Scientist: The target is a bacterial Peptidase M15A C-terminal domain-containing protein: MERLNKINDIDIAPHFKLSEFACPCCKRVMLHPLLLKKLVEFRAIIKKPIYITSGYRCSEYNQKVGGIKSSYHLLGLAADIQVEGVSALDLLEYAEMINFAGIGFYEKKNFLHLDVRPTKLARWRG

The starting nanobody, numbered sequentially, is: QVQLQESGGGLVQAGGSLRLSCAASGSFSPEYLAGWYRQAPGKQREFVAISFDTPSQDAGSVKGRFTISRDNAKNTVYLQMNSLEPEDTAVYYCNVEIGGRDYWGQGTQVTVSA

In silico complex, binder last:
Amino acid sequence: MERLNKINDIDIAPHFKLSEFACPCCKRVMLHPLLLKKLVEFRAIIKKPIYITSGYRCSEYNQKVGGIKSSYHLLGLAADIQVEGVSALDLLEYAEMINFAGIGFYEKKNFLHLDVRPTKLARWRG
Amino acid sequence: QVQLQESGGGLVQAGGSLRLSCAASGSFSPEYLAGWYRQAPGKQREFVAISFDTPSQDAGSVKGRFTISRDNAKNTVYLQMNSLEPEDTAVYYCNVEIGGRDYWGQGTQVTVSA
């Protein structure tokens, strides 16, 4: 874990380190380049730091947090995000402009799930 | 140090068109994110359009009327504004982000008369 943590403590884009997307359980990481590209675009539009509350999840961790077996977090295609001082509702408008393939709106917990699934567009409330 | 110079603003009648230019000069990376924001009197600055380096996709908030483009040979970004409406009246600001650092121009006034 410490070795993987150190390996992943690298800048992969101006505002993003690979370790931000790592599974908190095992510290392994998967991150699809299209997800990163769209998150960079999202960051550039909103001009505020993006907090990655959940990125890649290994199968053990995904089960622990109640994730579904087909979760795109398991493939490094998804990230749950927050922006300090900005409601998830306000962020939703920008996420739609960037055309993330999957957008989950979690009003109570004030975060968005964003993904680059290869299937049809998906929108939901959590 | 990066310097941005906007141009192309002015007074135009509703339904008209303008093309804004933003010339970037100074020492910087060829990989940069460039965009346009605007601020009308009494309103907050709002996002208009952004262009990423190749192969980045462009994005914009003004439904099909405004188009961003980039000439990398000249380090210049353009905003083509068509079908202008009085509500588009604002100061338009060029933004360039390099290595996570934002640079802004002083703005160019666009005034759309009825």
């Amino acid at each position: 874990m410490e070795r993987l943590n150190k390996i992943n403590d690298i800048d992969i884009a101006p505002h993003f380190k690979l370790s931000e997307f790592a599974c908190p359980c095992c510290k392994r990481v998967m991150l699809h380049p299209l997800l990163l590209k769209k998150l960079v675009e999202f960051r550039a539009i909103i001009k505020k730091p993006i907090y990655i509350t959940s990125g890649y999840r290994c199968s053990e961790y995904n089960q622990k947090v109640g994730g579904i077996k087909s979760s795109y977090h398991l493939l490094g295609l998804a990230a749950d995000i927050q922006v300090e001082g900005v409601s998830a509702l306000d962020l939703l408008e920008y996420a739609e402009m960037i055309n993330f393939a999957g957008i989950g709106f979690y009003e109570k917990k004030n975060f968005l799930h964003l993904d680059v699934r290869p299937t049809k567009l998906a929108r939901w409330r959590g | 140090q990066v310097q941005l110079q906007e141009s192309g603003g002015g007074l135009v009648q509703a339904g008209g068109s303008l093309r804004l230019s933003c010339a970037a000069s100074g020492s910087f990376s060829p990989e940069y994110l460039a965009g346009w924001y605007r601020q009308a009197p009494g309103k907050q600055r709002e996002f208009v359009a952004i262009s990423f380096d190749t192969p980045s996709q462009d994005a914009g908030s003004v439904k099909g009327r405004f188009t961003i483009s980039r000439d990398n040979a000249k380090n210049t970004v353009y905003l083509q504004m068509n079908s202008l409406e009085p509500e588009d009246t604002a100061v338009y600001y060029c933004n360039v982000e390099i290595g996570g650092r934002d640079y802004w121009g002083q703005g160019t006034q666009v005034t759309v008369s009825a």

Colleague: All structures and binding outcomes here are computed predictions, not measurements.

Scientist: If E97Q were built, would it beat the starting design?

Colleague: Probably not; it is predicted to fall far short. Glu97, in the binder's CDR3, hydrogen-bonds to target His15 and forms a salt bridge with target Lys47. Glutamine is similar in size but neutral, and the variant finds no reliable pose, suggesting the charge matters.

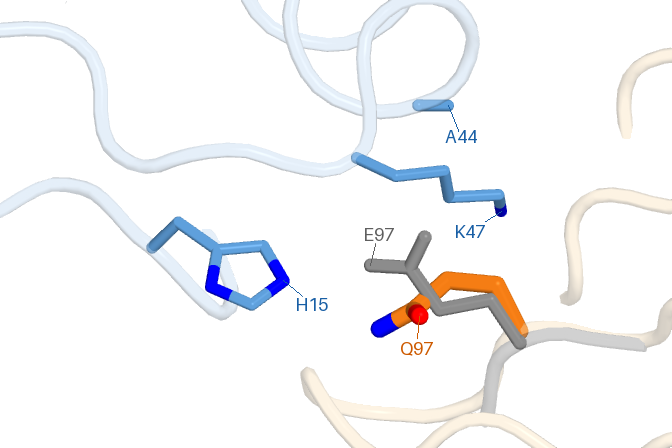
E97Q near target His15, Ala44 and Lys47, with the old side chain gray, the new one orange and target residues blue. Here and below, any dashes link polar atoms that lie close in one sampled model; the text counts only contacts that most of the models share.

Scientist: I'm thinking about F52W/S56A. Worth it?

Colleague: Probably not; predicted binding falls sharply. In CDR2, Phe52 rests against target Glu41, while Ser56 makes no lasting contact. The variant's placement is uncertain. Tryptophan may be too bulky, but neither edit is isolated.

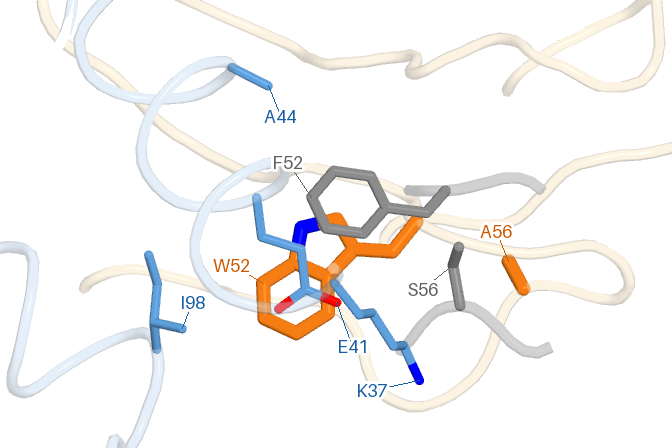
F52W/S56A near target Lys37, Glu41, Ala44 and Ile98.

Scientist: Should I expect P55E/E97Y to leave binding intact, or change it?

Colleague: Change it, much for the worse, with no dependable pose predicted. Pro55 in CDR2 has no steady contact to lose, whereas tyrosine at 97 removes the charge that pairs with target Lys47. That could explain it, though P55E may contribute.

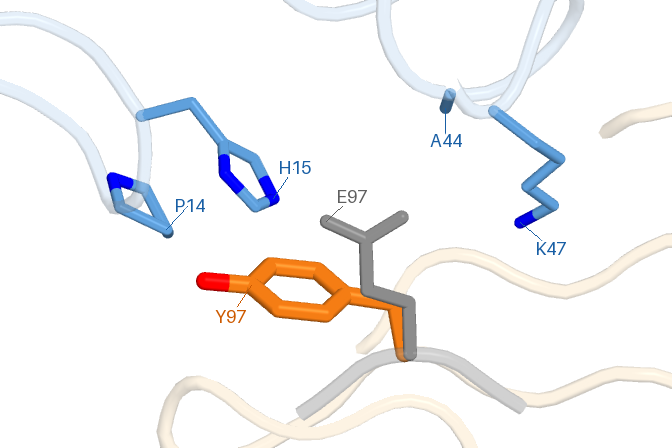
E97Y near target Pro14, His15, Ala44 and Lys47.

Scientist: Is F52W/S56D tolerated without loss of affinity?

Colleague: No, much of the predicted affinity is lost, and the pose is unresolved. Two different replacements for Ser56 now fare alike, so suspicion falls on the tryptophan they share, which may not fit against target Glu41.

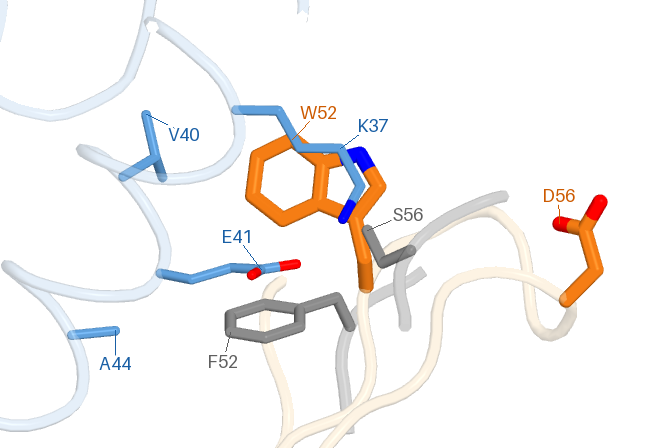
F52W/S56D near target Lys37, Val40, Glu41 and Ala44.

Scientist: Any binding benefit from D102E?

Colleague: None. It's a predicted liability. Asp102 in CDR3 lies against target Lys47 and forms a salt bridge with it. Glutamate keeps the charge but adds a methylene, and the pose becomes uncertain, so reach probably matters too.

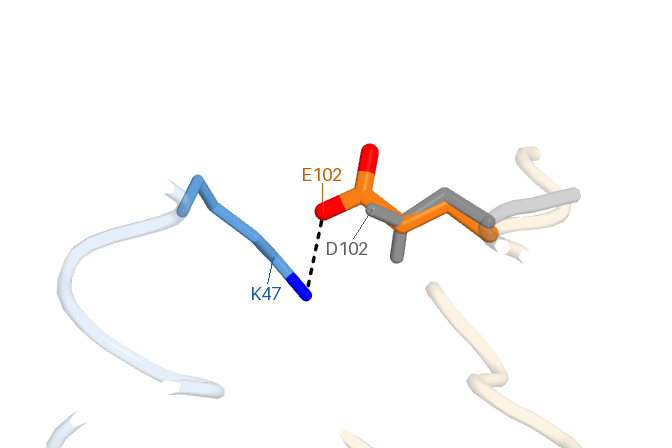
D102E near target Lys47.

Scientist: Does F52N/G100Y hold the target more firmly than the template, our best so far?

Colleague: No, less firmly in the prediction, with no convincing pose. Asparagine removes the ring that meets target Glu41. Gly100 in CDR3 only grazes target Pro14 and His15, and tyrosine could crowd them or restrict the loop. Either edit might be responsible.

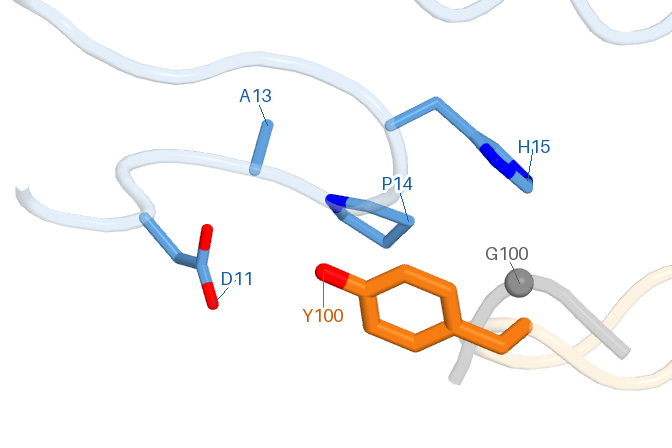
G100Y near target Asp11, Ala13, Pro14 and His15.

Scientist: Would a P55I variant beat the template?

Colleague: Probably not; it is expected to fall short, and its pose is unclear. Contacts don't explain this, since Pro55 makes no steady ones. Proline's rigid backbone may help shape CDR2.

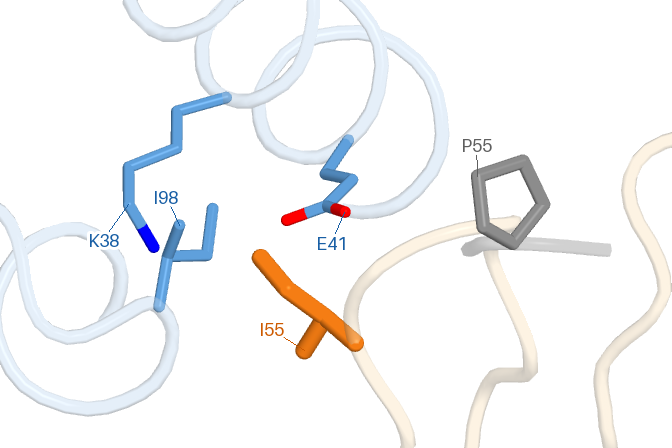
P55I near target Lys38, Glu41 and Ile98.

Scientist: What about N95M? Worth making?

Colleague: Probably not; a steep drop in binding is predicted. Asn95, at the base of CDR3, hydrogen-bonds to target Lys47. Methionine is longer and a poor hydrogen-bond partner, and the variant has no trustworthy pose.

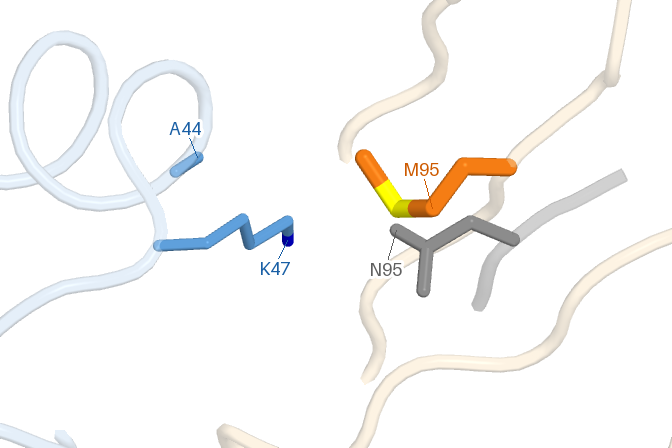
N95M near target Ala44 and Lys47.

Scientist: Would N95Q leave binding intact, or change it?

Colleague: Change it, far for the worse, again without a settled predicted pose. Glutamine keeps the amide but places it farther out. With the methionine result, that suggests this spot beside target Lys47 needs a short side chain.

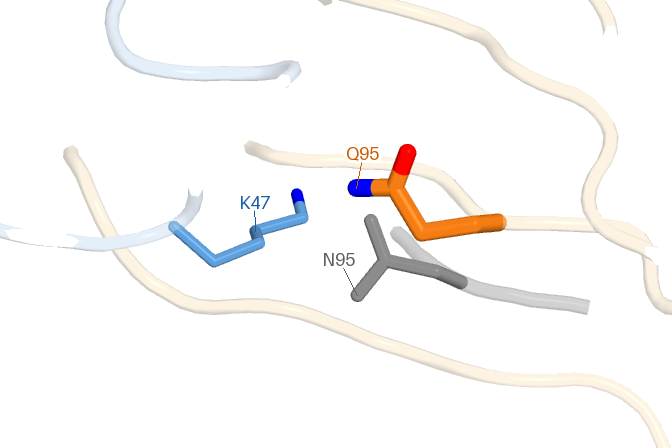
N95Q near target Lys47.

Scientist: Is F52Y/Q57N tolerated without loss of affinity?

Colleague: Yes, predicted affinity even improves, making this the template. The pose shifts. Where Phe52 met only target Glu41, Tyr52 contacts Ala13, Pro14, Lys37, Val40 and Glu41, with hydrogen bonds involving backbone to Lys37 and Glu41. In CDR2, Gln57 only brushed target Lys37 and Glu41; Asn57 rests on Leu34 and makes a backbone hydrogen bond with Lys38.

Binder Thr54 and Ser56 gain backbone hydrogen bonds with target Lys37, while framework Tyr37 lets go of target Ala44, Ile45 and Lys47. Tyrosine's ring and hydroxyl plausibly suit this mixed polar and nonpolar patch, but the credit belongs to the pair.

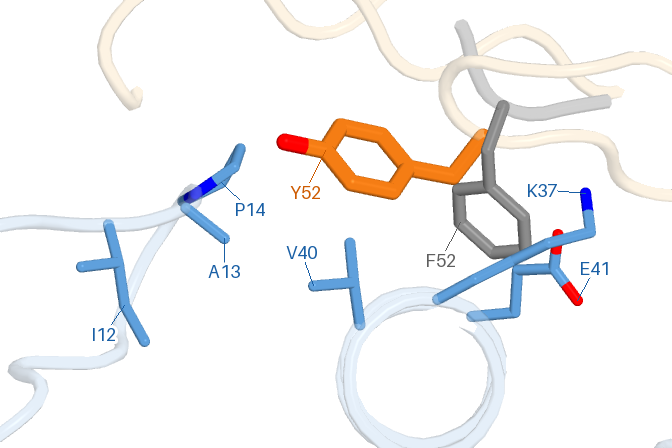
F52Y near target Ile12, Ala13, Pro14, Lys37, Val40 and Glu41.

Scientist: Any benefit from N57D?

Colleague: Yes, a predicted binding benefit, so it joins the template. Asp57 trades asparagine's contacts with target Leu34 and Lys38 for a salt bridge with Lys37, and binder Asp58 gains one with Lys38. Pairing with these lysines apparently outweighs both the like charge of nearby target Glu41 and the backbone hydrogen bonds to Lys37 lost by binder Tyr52, Thr54 and Ser56.

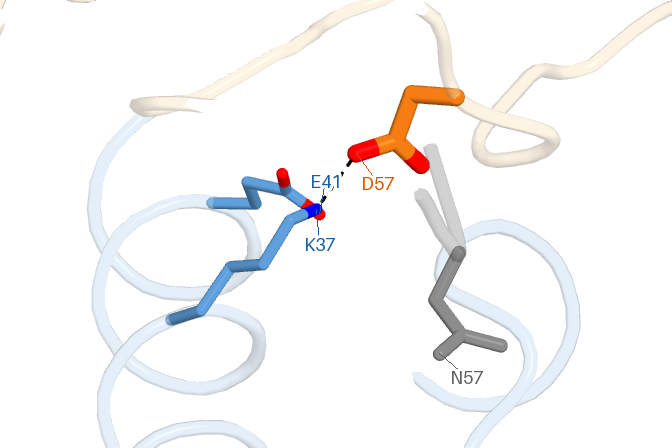
N57D near target Lys37 and Glu41.

Scientist: Does Y52K/T54P leave the target bound more firmly?

Colleague: No, far less firmly, according to the prediction. Lys52 forms a salt bridge with target Glu41 but gives up tyrosine's packing on Pro14, Lys37 and Val40. Pro54 loses threonine's contact with target Lys37. The pose shifts, restoring binder Tyr37's original contacts but pulling binder Leu33 off target Val40 and Ala44. The salt bridge seems poor compensation, though the two edits can't be separated.

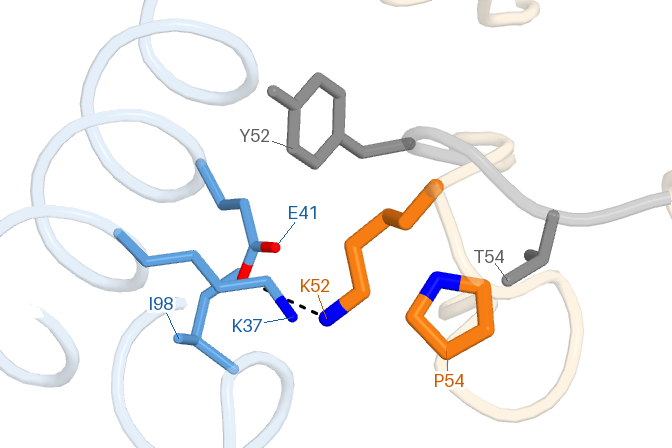
Y52K/T54P near target Lys37, Glu41 and Ile98.

Scientist: Assuming T54E/D57N were built, would it beat the template?

Colleague: Probably not; it is predicted to trail badly, with no clear pose. Binder Thr54 lies against target Lys37, and Asp57 pairs with that lysine's charge. Moving the acid from 57 to 54 disturbs both, and apparently doesn't replace them.

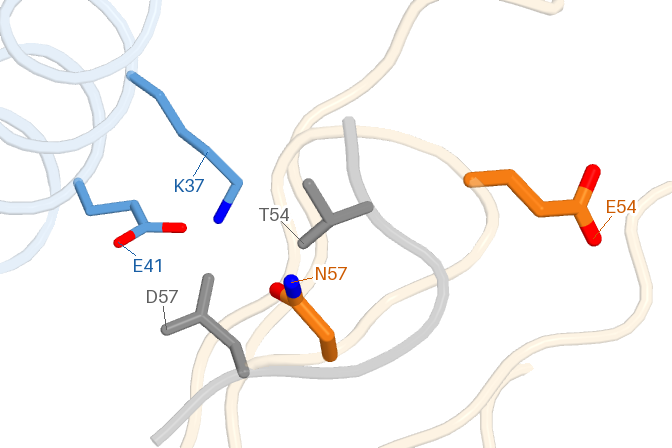
T54E/D57N near target Lys37 and Glu41.

Scientist: Is T54E alone worth it?

Colleague: Probably not; predicted binding falls, though less steeply. Glu54 hardly reaches target Lys37. Binder Tyr52 regains a backbone hydrogen bond there, but Asp57 and Asp58 lose their salt bridges to target Lys37 and Lys38. Another acid may disrupt an already acidic loop. The milder loss also supports keeping Asp57.

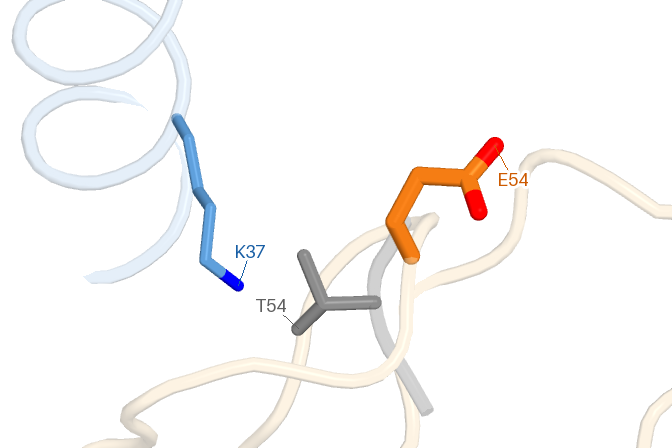
T54E near target Lys37.

Scientist: Should I expect T54E/E97L to preserve binding, or change it?

Colleague: Change it, greatly for the worse, leaving no credible predicted pose. Besides replacing Thr54 next to target Lys37, it removes Glu97's hydrogen bond to target His15, which leucine's side chain cannot make. It fares worse than T54E alone, suggesting Glu97 still matters in this template.

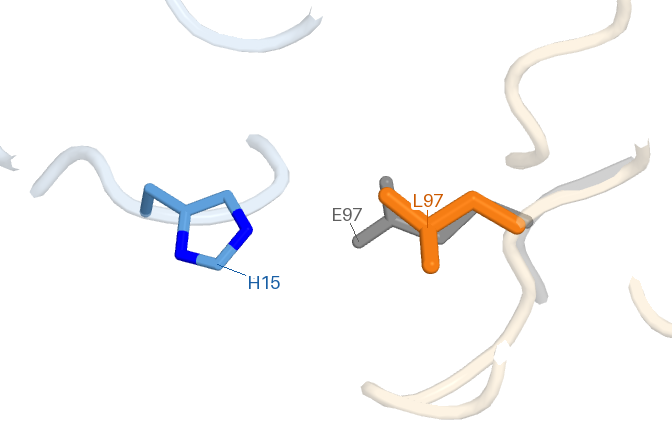
E97L near target His15.

Scientist: Is L33I tolerated without loss of affinity?

Colleague: Yes, affinity is even predicted to rise, and the edit is kept. Leu33 in CDR1 touches target Val40, Glu41 and Ala44; Ile33 keeps Val40 and Ala44 and exchanges Glu41 for Pro14. Branching nearer the backbone may fit this nonpolar patch better. Binder Glu97 adds packing on target His15 and Asp102 regains its salt bridge with Lys47, although Asp58 loses its own with Lys38.

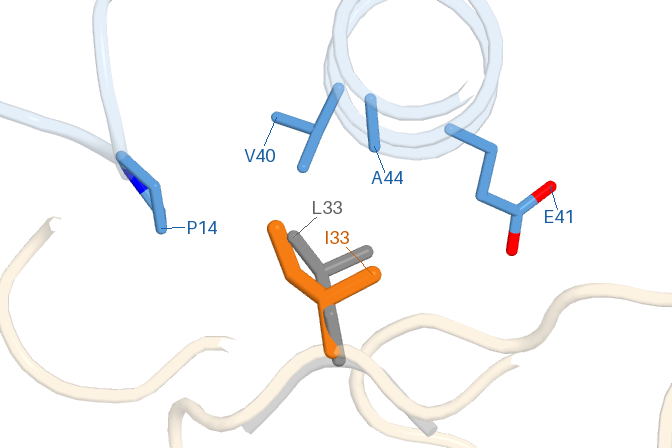
L33I near target Pro14, Val40, Glu41 and Ala44.

Scientist: Which design comes out best overall?

Colleague: The one carrying L33I/F52Y/Q57D. It is predicted to bind far better than the start, with moderate confidence in its interface. Its sequence is: QVQLQESGGGLVQAGGSLRLSCAASGSFSPEYIAGWYRQAPGKQREFVAISYDTPSDDAGSVKGRFTISRDNAKNTVYLQMNSLEPEDTAVYYCNVEIGGRDYWGQGTQVTVSA

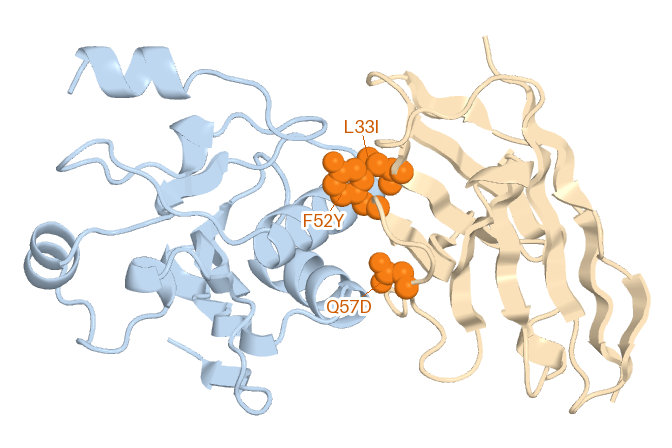
The whole final complex, with the target pale blue, the binder pale orange and side chains that differ from the start as orange spheres.

Scientist: So what does this target want from a binder?

Colleague: The predictions favor packing along the target helix bearing Val40, Glu41, Ala44 and Ile45, extending to nearby Pro14. The binder supplies this through branched, nonpolar Ile33 and Ile50 and aromatic Phe47 and Tyr52. Binder residues 58 to 61 and Lys63 add packing and hydrogen bonds along target Glu96 to Asn99, though edits never probe them.

Around that core, they favor precisely placed binder acids: Asp57 for target Lys37, Asp102 for Lys47 and Glu97 for His15. Compact Thr54 and Asn95 are best kept, as is Pro55, even without a steady contact.

They disfavor neutral replacements at binder position 97, longer side chains at 95 or 102, and an extra acid at 54. Tryptophan, asparagine and lysine at 52 also look unpromising, although each appears only alongside another edit.